# Nanobody binding to a Sphingopyxis antitoxin protein

The target is the antitoxin Xre/MbcA/ParS-like toxin-binding domain-containing protein from Sphingopyxis.

Target sequence: MPAARARTNPFRRRRPFAPLPPQEAKRQGAISALAFQLLGGRDPALTFLNGESAELRGRPIAIATLSDTGYALVEREIRSRAAETGERHVR

Starting nanobody, numbered sequentially along the chain: QLQLVESGGGLVQAGGSLRLSCTASGSTAASGWFRQGPGKEREFVAYIFNSDGKTYYADSVKGRFTISRDNAKNTLYLQMNSLKSEDTAVYYCAAVPPDGPFRDVWGKGTRVTVSS

The two are predicted to dock like this:
Amino acid sequence: MPAARARTNPFRRRRPFAPLPPQEAKRQGAISALAFQLLGGRDPALTFLNGESAELRGRPIAIATLSDTGYALVEREIRSRAAETGERHVR
Amino acid sequence: QLQLVESGGGLVQAGGSLRLSCTASGSTAASGWFRQGPGKEREFVAYIFNSDGKTYYADSVKGRFTISRDNAKNTLYLQMNSLKSEDTAVYYCAAVPPDGPFRDVWGKGTRVTVSS
């Protein structure tokens, strides 16, 4: 992400956007691509990534982005679901 | 702040076993193990959630490694059986606190060397 200088205006103040750290940006892109590839298309992938998971205490996309552990757990869940879907595709 | 101390690493012959321990200074919601072999990237090994005991394993260790916890001692274990030279690595404990974001706290690691 290009570095942009923040502009301060007291009458139009917004919370500054901080770009994701490089590792978080990489995890976000990678987990999204994996879900899209393996979960049967855009809608199933987005439903999974954005649905609240009580076990993970958050949305899978946020959890996978936040940490290496979160990424590993979400990746494994995607692959587990993909294996079930592949089994069902045989019939 | 939550702190993690690993122990139990050492030198072992291929086919042997080791048990790693990780003691936390306070409660955790979930915890697990990662490892980094020589010249390799750090990789996931195993993880366990404290609330329901659900476990996750890397395919490379499934059936050989078992993760478990002693909640009374705030201690996480990794039982490693049928060790292979490919298991040689520094093993790191990782945990998340009971509240707040799902962001790892890491130990300093314990070295495991599997010799032929």

However plausible they look, the structures and binding effects described here are all predicted, not measured.

## The aromatic face and its neighbours

The first mutant combines K54R, P101G and F102Y. In the starting binder, the initial reference, Lys54 forms a salt bridge with target Glu55, Pro101 has no lasting contact, and Phe102 rests against target Leu56, Ile63, Thr69, Gly70 and Leu73. If these mutations are introduced, the predicted verdict is impaired binding. No reliable bound arrangement emerges, so contacts cannot explain the loss. The reference is unchanged.

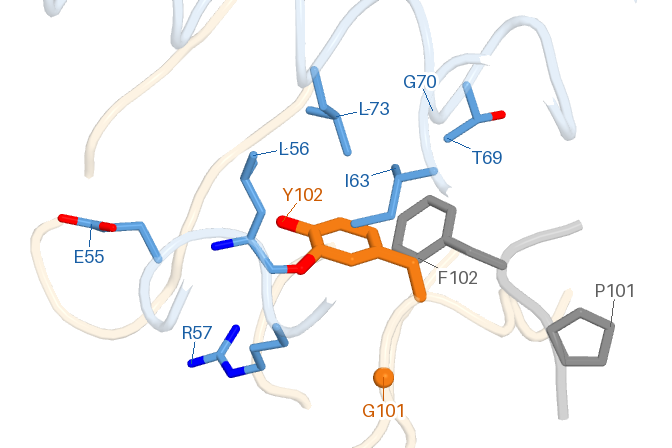
F102Y and P101G near target Leu56, Ile63 and Leu73, with old side chains gray, new ones orange and target residues blue. The close-ups each come from a single predicted structure, whose polar contacts are dashed; a bond that most other predictions lack is treated as absent in the text.

Y47R, F49K and D104Q replace binder Tyr47, which touches target Thr69 and Leu73; Phe49, which covers target Glu55, Leu56 and Leu73; and Asp104, which hydrogen-bonds to target Thr69. Computed for this mutant: much weaker binding. Its placement is uncertain, but two positive charges probably make poor partners for the nonpolar target Leu73.

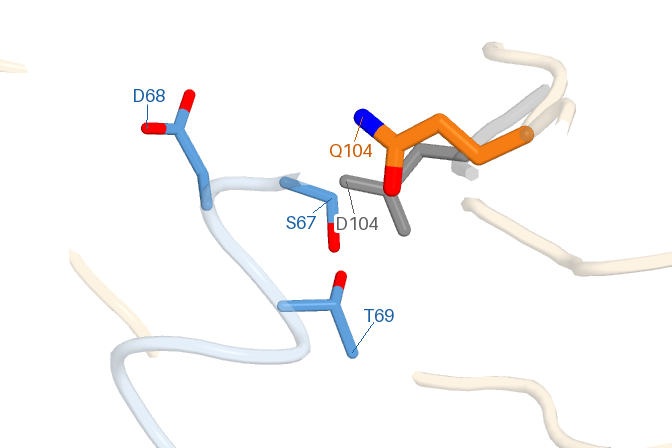
D104Q overlaid on the reference pose, beside target Ser67, Asp68 and Thr69.

F49Y and F102L alter the two binder phenylalanines that share target Leu56 and Leu73. After these mutations, the binder is predicted to bind more loosely. Its new contacts are unresolved. The added hydroxyl or the lost ring may disturb this hydrophobic patch.

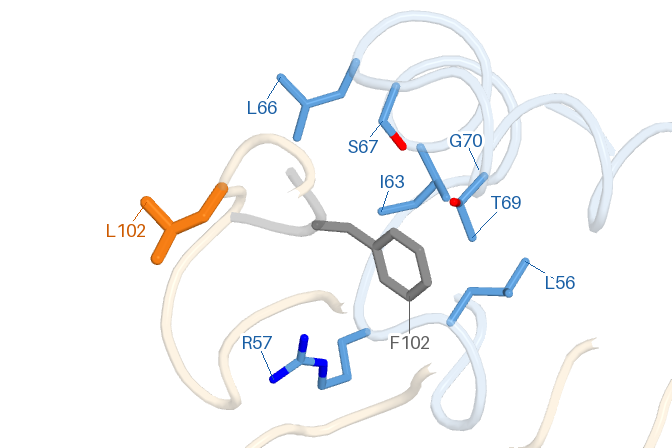
F102L overlaid on the reference pose, near target Leu56, Ile63 and Leu66.

Y56T and R103N accompany F102Y. Binder Tyr56 hydrogen-bonds to target Glu55 and lies against target Leu73 and Arg76, while binder Arg103 only grazes target Glu24 and Leu66. If all three are introduced, binding is expected to suffer. The model gives no dependable geometry, though threonine may be too short to replace the tyrosine's contacts.

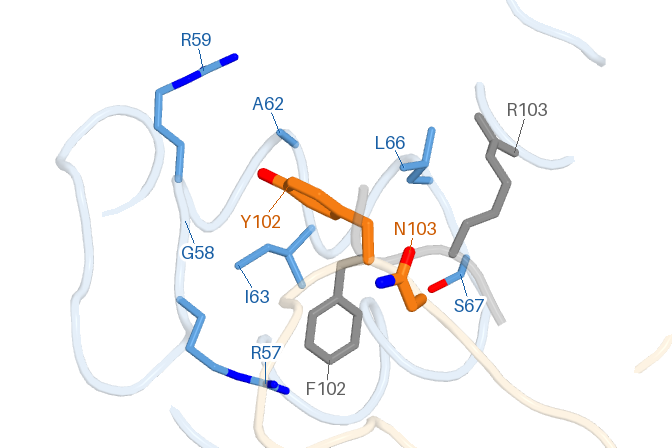
F102Y and R103N near target Arg57, Ile63 and Leu66.

Y56I and D104L put hydrocarbon side chains where the binder hydrogen-bonds to target Glu55 and Thr69. The computed result is far weaker binding. The complex is poorly defined, but neither new side chain can form a hydrogen bond, which plausibly contributes.

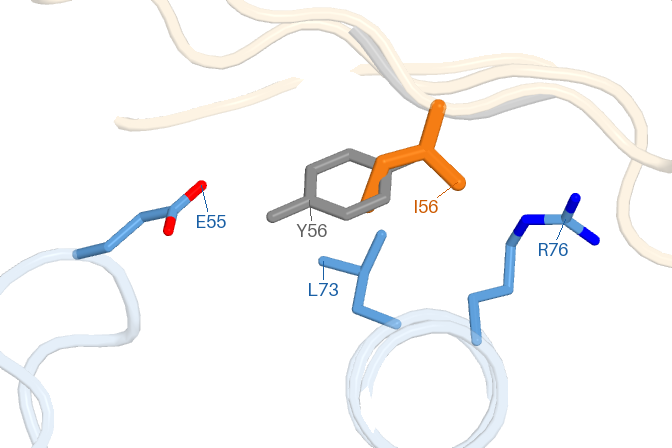
Y56I overlaid on the reference pose, facing target Glu55, Leu73 and Arg76.

Y47M, P98D and G100Q change the binder's ring over target Thr69 and Leu73, a proline with a backbone hydrogen bond to target Arg57, and a glycine that brushes the same arginine. After these mutations, the binder is modelled to hold on more loosely. It has no clear position on the target. Replacing both proline and glycine could reshape the loop, although the methionine may also matter.

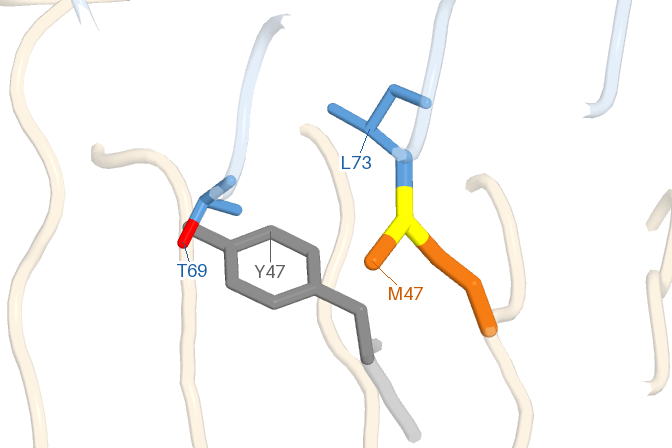
Y47M beside target Thr69 and Leu73.

A29Y enlarges a binder alanine that just reaches target Arg57, while Y56E and D104S replace the hydrogen-bond partners of target Glu55 and Thr69. If they are introduced together, the predicted verdict is severe impairment. No trustworthy contacts are available. Possible causes include repulsion between the new glutamate and target Glu55, and the loss of binder Asp104.

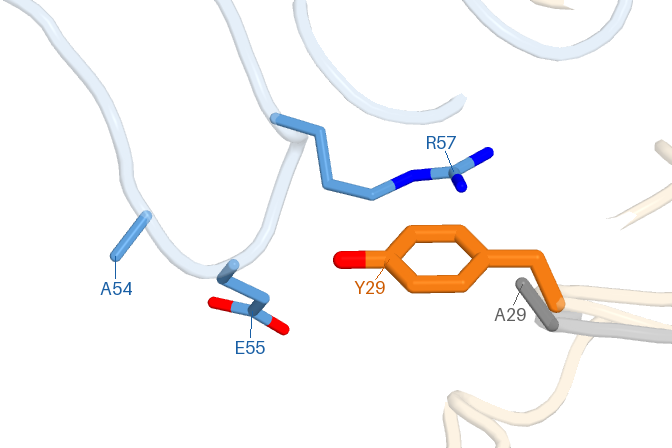
A29Y overlaid on the reference pose, near target Ala54, Glu55 and Arg57.

F49L, P101N and F102Y change both binder rings on target Leu56 and Leu73, plus a proline without a stable partner. Computed for this combination: much weaker binding. The mutant cannot be placed reliably, leaving the cause open. The starting design is still the reference.

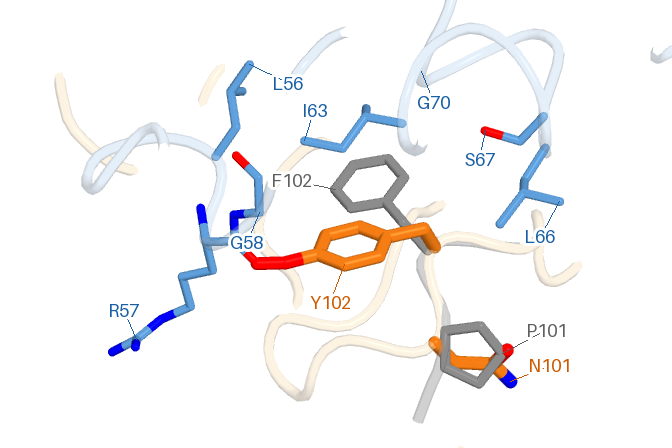
F102Y and P101N near target Leu56, Arg57, Ile63 and Leu66.

## Packing around target Ile63 and Leu73

Y47I alone swaps the binder's ring on target Thr69 and Leu73 for a smaller, branched side chain. After Y47I, the binder is predicted to bind tighter, and this mutant becomes the reference. Ile47 keeps both contacts and adds target Ala72, suggesting that a compact nonpolar group fits this helix face better.

Other contacts shift too. Binder Ala30 reaches target Leu73, binder Phe49 reaches target Arg76, and binder Glu41 forms a salt bridge with target Lys26. Meanwhile, binder Phe34 leaves target Thr69 and binder Phe44 leaves target Arg76.

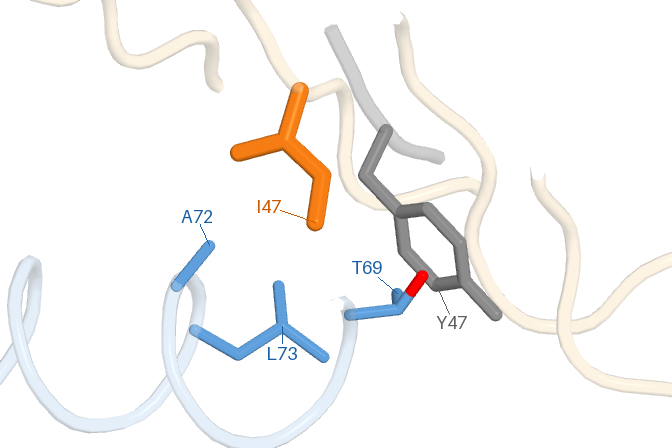
Y47I against target Thr69, Ala72 and Leu73.

F102V shrinks the binder side chain that now spans target Arg57, Ile63, Gly70 and Leu73. If it is introduced, binding is expected to fall sharply, so the reference stays. No convincing complex results. Valine probably cannot fill the space the ring occupies.

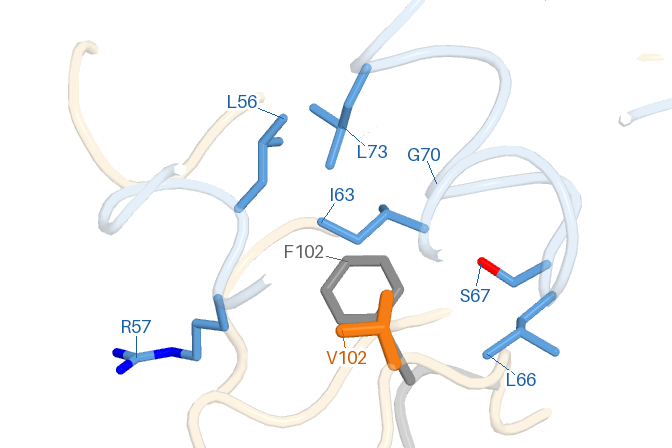
F102V among target Arg57, Ile63, Gly70 and Leu73.

F102Y changes that same ring, together with A29Y at the fringe of target Arg57 and F49L over target Leu73 and Arg76. Computed for these three: tighter binding, and all enter the reference.

Binder Tyr29 lies against target Arg57 and hydrogen-bonds to the backbone of target Glu55. Binder Leu49 retains the old packing. Binder Tyr102 contacts target Arg57, Ile63 and Leu66, hydrogen-bonds to the backbone of target Leu56, and has a backbone hydrogen bond with target Ser67. The tyrosines may help by securing the target's loop. All three mutations appeared in earlier losing mutants, so their value seems to depend on their company, possibly including binder Ile47.

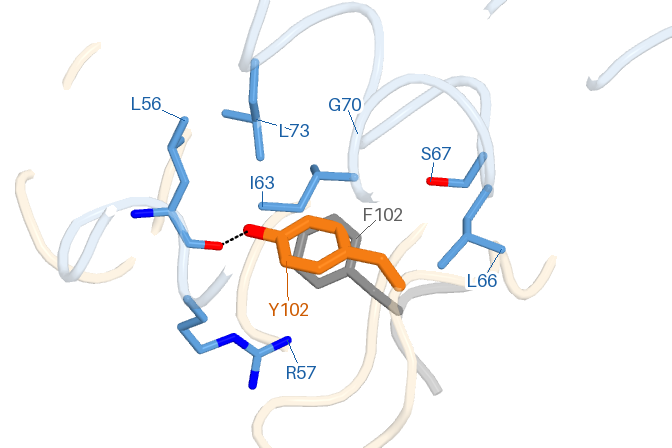
F102Y among target Leu56, Arg57, Ile63, Leu66 and Ser67.

## The CDR3 loop and the polar rim

P97D replaces a binder proline with a backbone hydrogen bond to target Arg57. D104Y replaces an aspartate that touches target Ser67 and hydrogen-bonds to target Thr69 and the backbone of target Asp68 and Thr69. After both, the binder is predicted to bind far more loosely. Its contacts are undetermined. Aspartate often caps the start of a helix, a role that may outweigh the nearby like charge of target Asp68 and that tyrosine would fill poorly.

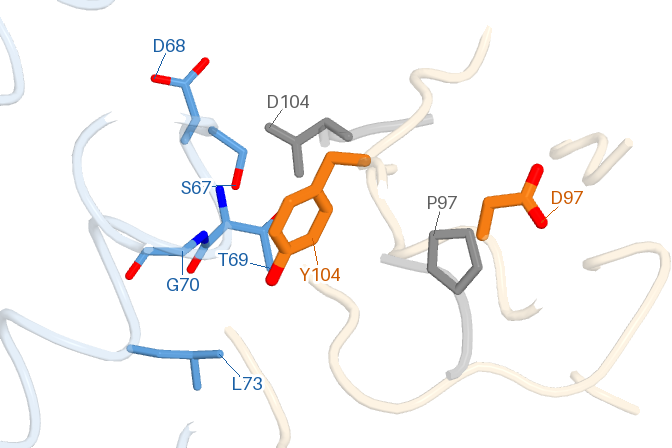
D104Y and P97D overlaid on the reference pose, near target Ser67, Asp68 and Thr69.

Y56N, P97G and R103Y come next. Binder Tyr56 now touches target Arg76 and hydrogen-bonds to target Glu75 and Arg79, Pro97 holds target Arg57, and Arg103 forms a salt bridge with target Glu24. If all three are replaced, the predicted verdict is a large impairment. The binding mode is unclear, but lost packing, a floppier loop and a missing charge pair could each contribute.

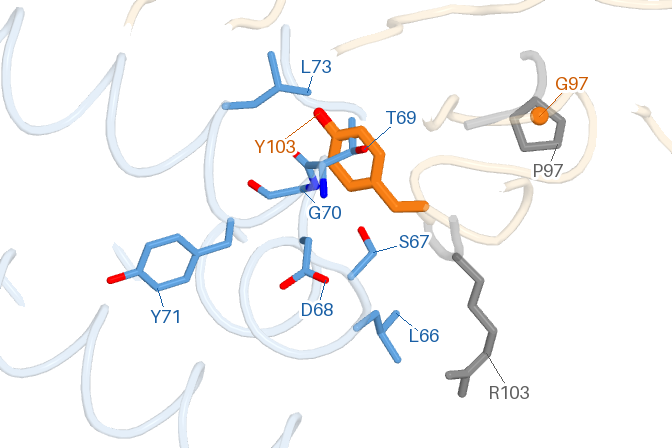
R103Y and P97G overlaid on the reference pose, near target Leu66, Ser67 and Thr69.

K54R, V96I and P101N affect binder Lys54, which now has a backbone hydrogen bond to target Arg76; Val96, which touches target Thr69; and the unpartnered Pro101. The computed outcome is tighter binding, making this mutant the reference.

Binder Arg54 lies along target Glu55 and forms a salt bridge with target Glu77. Binder Ile96 stays on target Thr69, and binder Asn101 skims target Leu66. Elsewhere, binder Tyr29 moves its hydrogen bond to the backbone of target Leu56 and gains target Leu73, while binder Tyr56 loses its bond to target Glu75. The new charge pair is a plausible source of the gain, though no mutant isolates it.

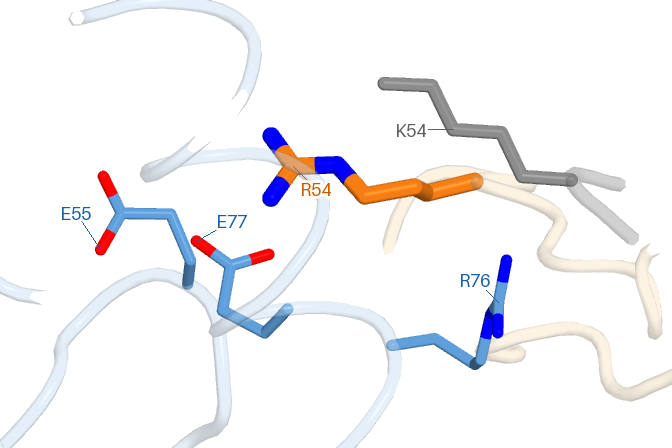
K54R near target Glu55, Arg76 and Glu77.

## The target helix and the binder's CDR2 loop

I47Y restores the binder's original ring where isoleucine meets target Thr69 and Leu73, and S51G trims a serine in faint contact with target Glu55 and Arg57. After this pair, the binder is expected to bind much more loosely, and neither is kept. Binder Tyr47 touches target Thr69, Ala72 and Leu73, binder Gly51 has no persistent partner, and binder Tyr29 loses target Leu73. These modest shifts do not explain so large a drop.

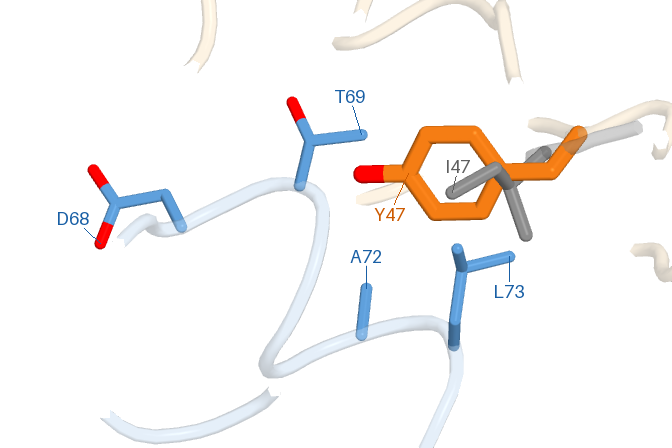
I47Y beside target Thr69, Ala72 and Leu73.

D104Y, now alone, removes the binder aspartate that sits on target Ser67 and hydrogen-bonds to the side chain and backbone of target Thr69. If it is introduced, the prediction is greatly impaired binding. The mutant has no settled orientation, but the single change supports the inference that this site needs a small hydrogen-bond acceptor.

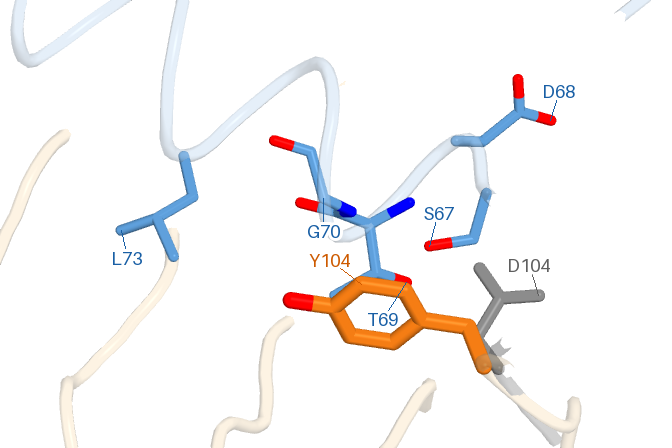
D104Y overlaid on the reference pose, beside target Ser67, Asp68 and Thr69.

S51P and D52G change binder Ser51, at the edge of target Glu55 and Arg57, and binder Asp52, which has no consistent contact. Computed for the pair: tighter binding, and both join the reference. Binder Pro51 gains a backbone hydrogen bond to target Arg57, while Gly52 remains unengaged. Proline followed by glycine often favors a turn, which may position the backbone for that bond.

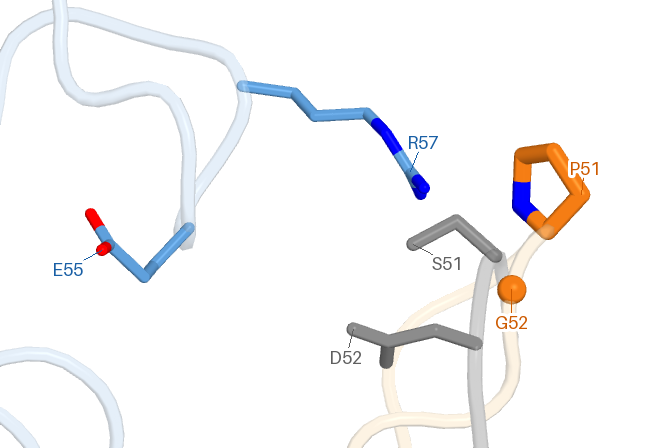
S51P and D52G near target Glu55 and Arg57.

I47Y is next paired with N101G. Binder Ile47 covers target Thr69, Ala72 and Leu73, and Asn101 lightly meets target Leu66. After these mutations, the binder is modelled to bind far more loosely. Binder Tyr47 lacks the contact with target Ala72, Gly101 still grazes target Leu66, and binder Tyr56 stops packing against target Glu77. Together with the earlier swaps, this suggests that tyrosine fits position 47 less well than isoleucine.

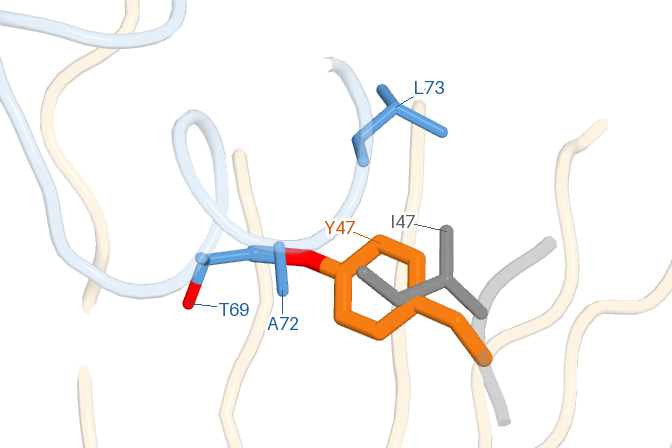
I47Y facing target Thr69, Ala72 and Leu73.

I47W and R54Y replace the binder's isoleucine on that same helix patch and its arginine paired with target Glu77. If both are introduced, the predicted verdict is a steep loss of binding. The geometry is too uncertain to read. Tryptophan may crowd the helix, and tyrosine cannot preserve the salt bridge.

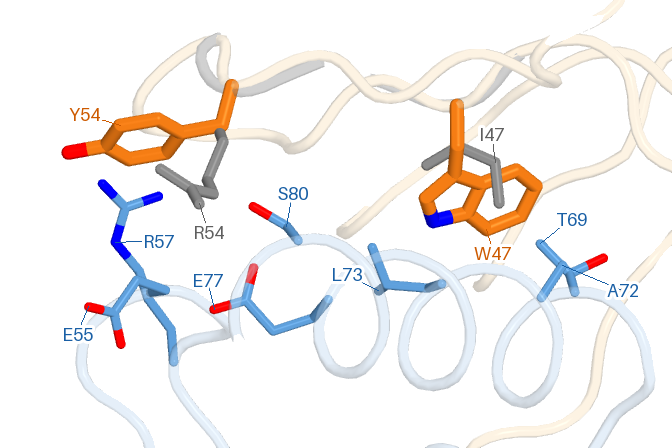
I47W and R54Y overlaid on the reference pose, near target Ala72, Leu73 and Glu77.

## The whole interface

The best design carries A29Y, Y47I, F49L, S51P, D52G, K54R, V96I, P101N and F102Y. It is predicted to bind far better than the start, with a confidently modelled interface.

Final sequence: QLQLVESGGGLVQAGGSLRLSCTASGSTYASGWFRQGPGKEREFVAIILNPGGRTYYADSVKGRFTISRDNAKNTLYLQMNSLKSEDTAVYYCAAIPPDGNYRDVWGKGTRVTVSS

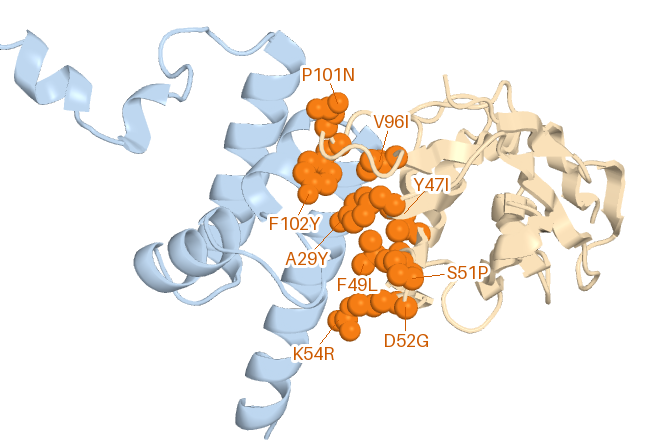
The final complex, with the target pale blue, the binder pale orange and side chains that differ from the start as orange spheres.

The predictions favor a nonpolar core over target Thr69, Ala72 and Leu73, supplied by binder Phe34, Phe44, Ile47, Leu49 and Ile96. Single mutations give the firmest evidence at three binder positions: compact isoleucine at 47, an aromatic ring at 102 against target Ile63, and aspartate at 104 to hydrogen-bond with target Thr69.

Around that core, the favored design matches charges, pairing binder Arg42, Arg54, Asp59 and Arg103 with target Asp68, Glu77, Arg76 and Glu24, respectively. Binder Tyr56 packs along the helix and hydrogen-bonds to target Glu77, while binder Tyr29 and Pro51 hold the target's loop at Leu56 and Arg57. Support for these positions is less direct, since they change only in combinations or not at all.

The predictions argue against a bulky ring at binder position 47 or 104 and a small side chain at 102. More tentatively, they disfavor charges over target Leu73 and replacement of binder Tyr56 or the prolines at 97 and 98.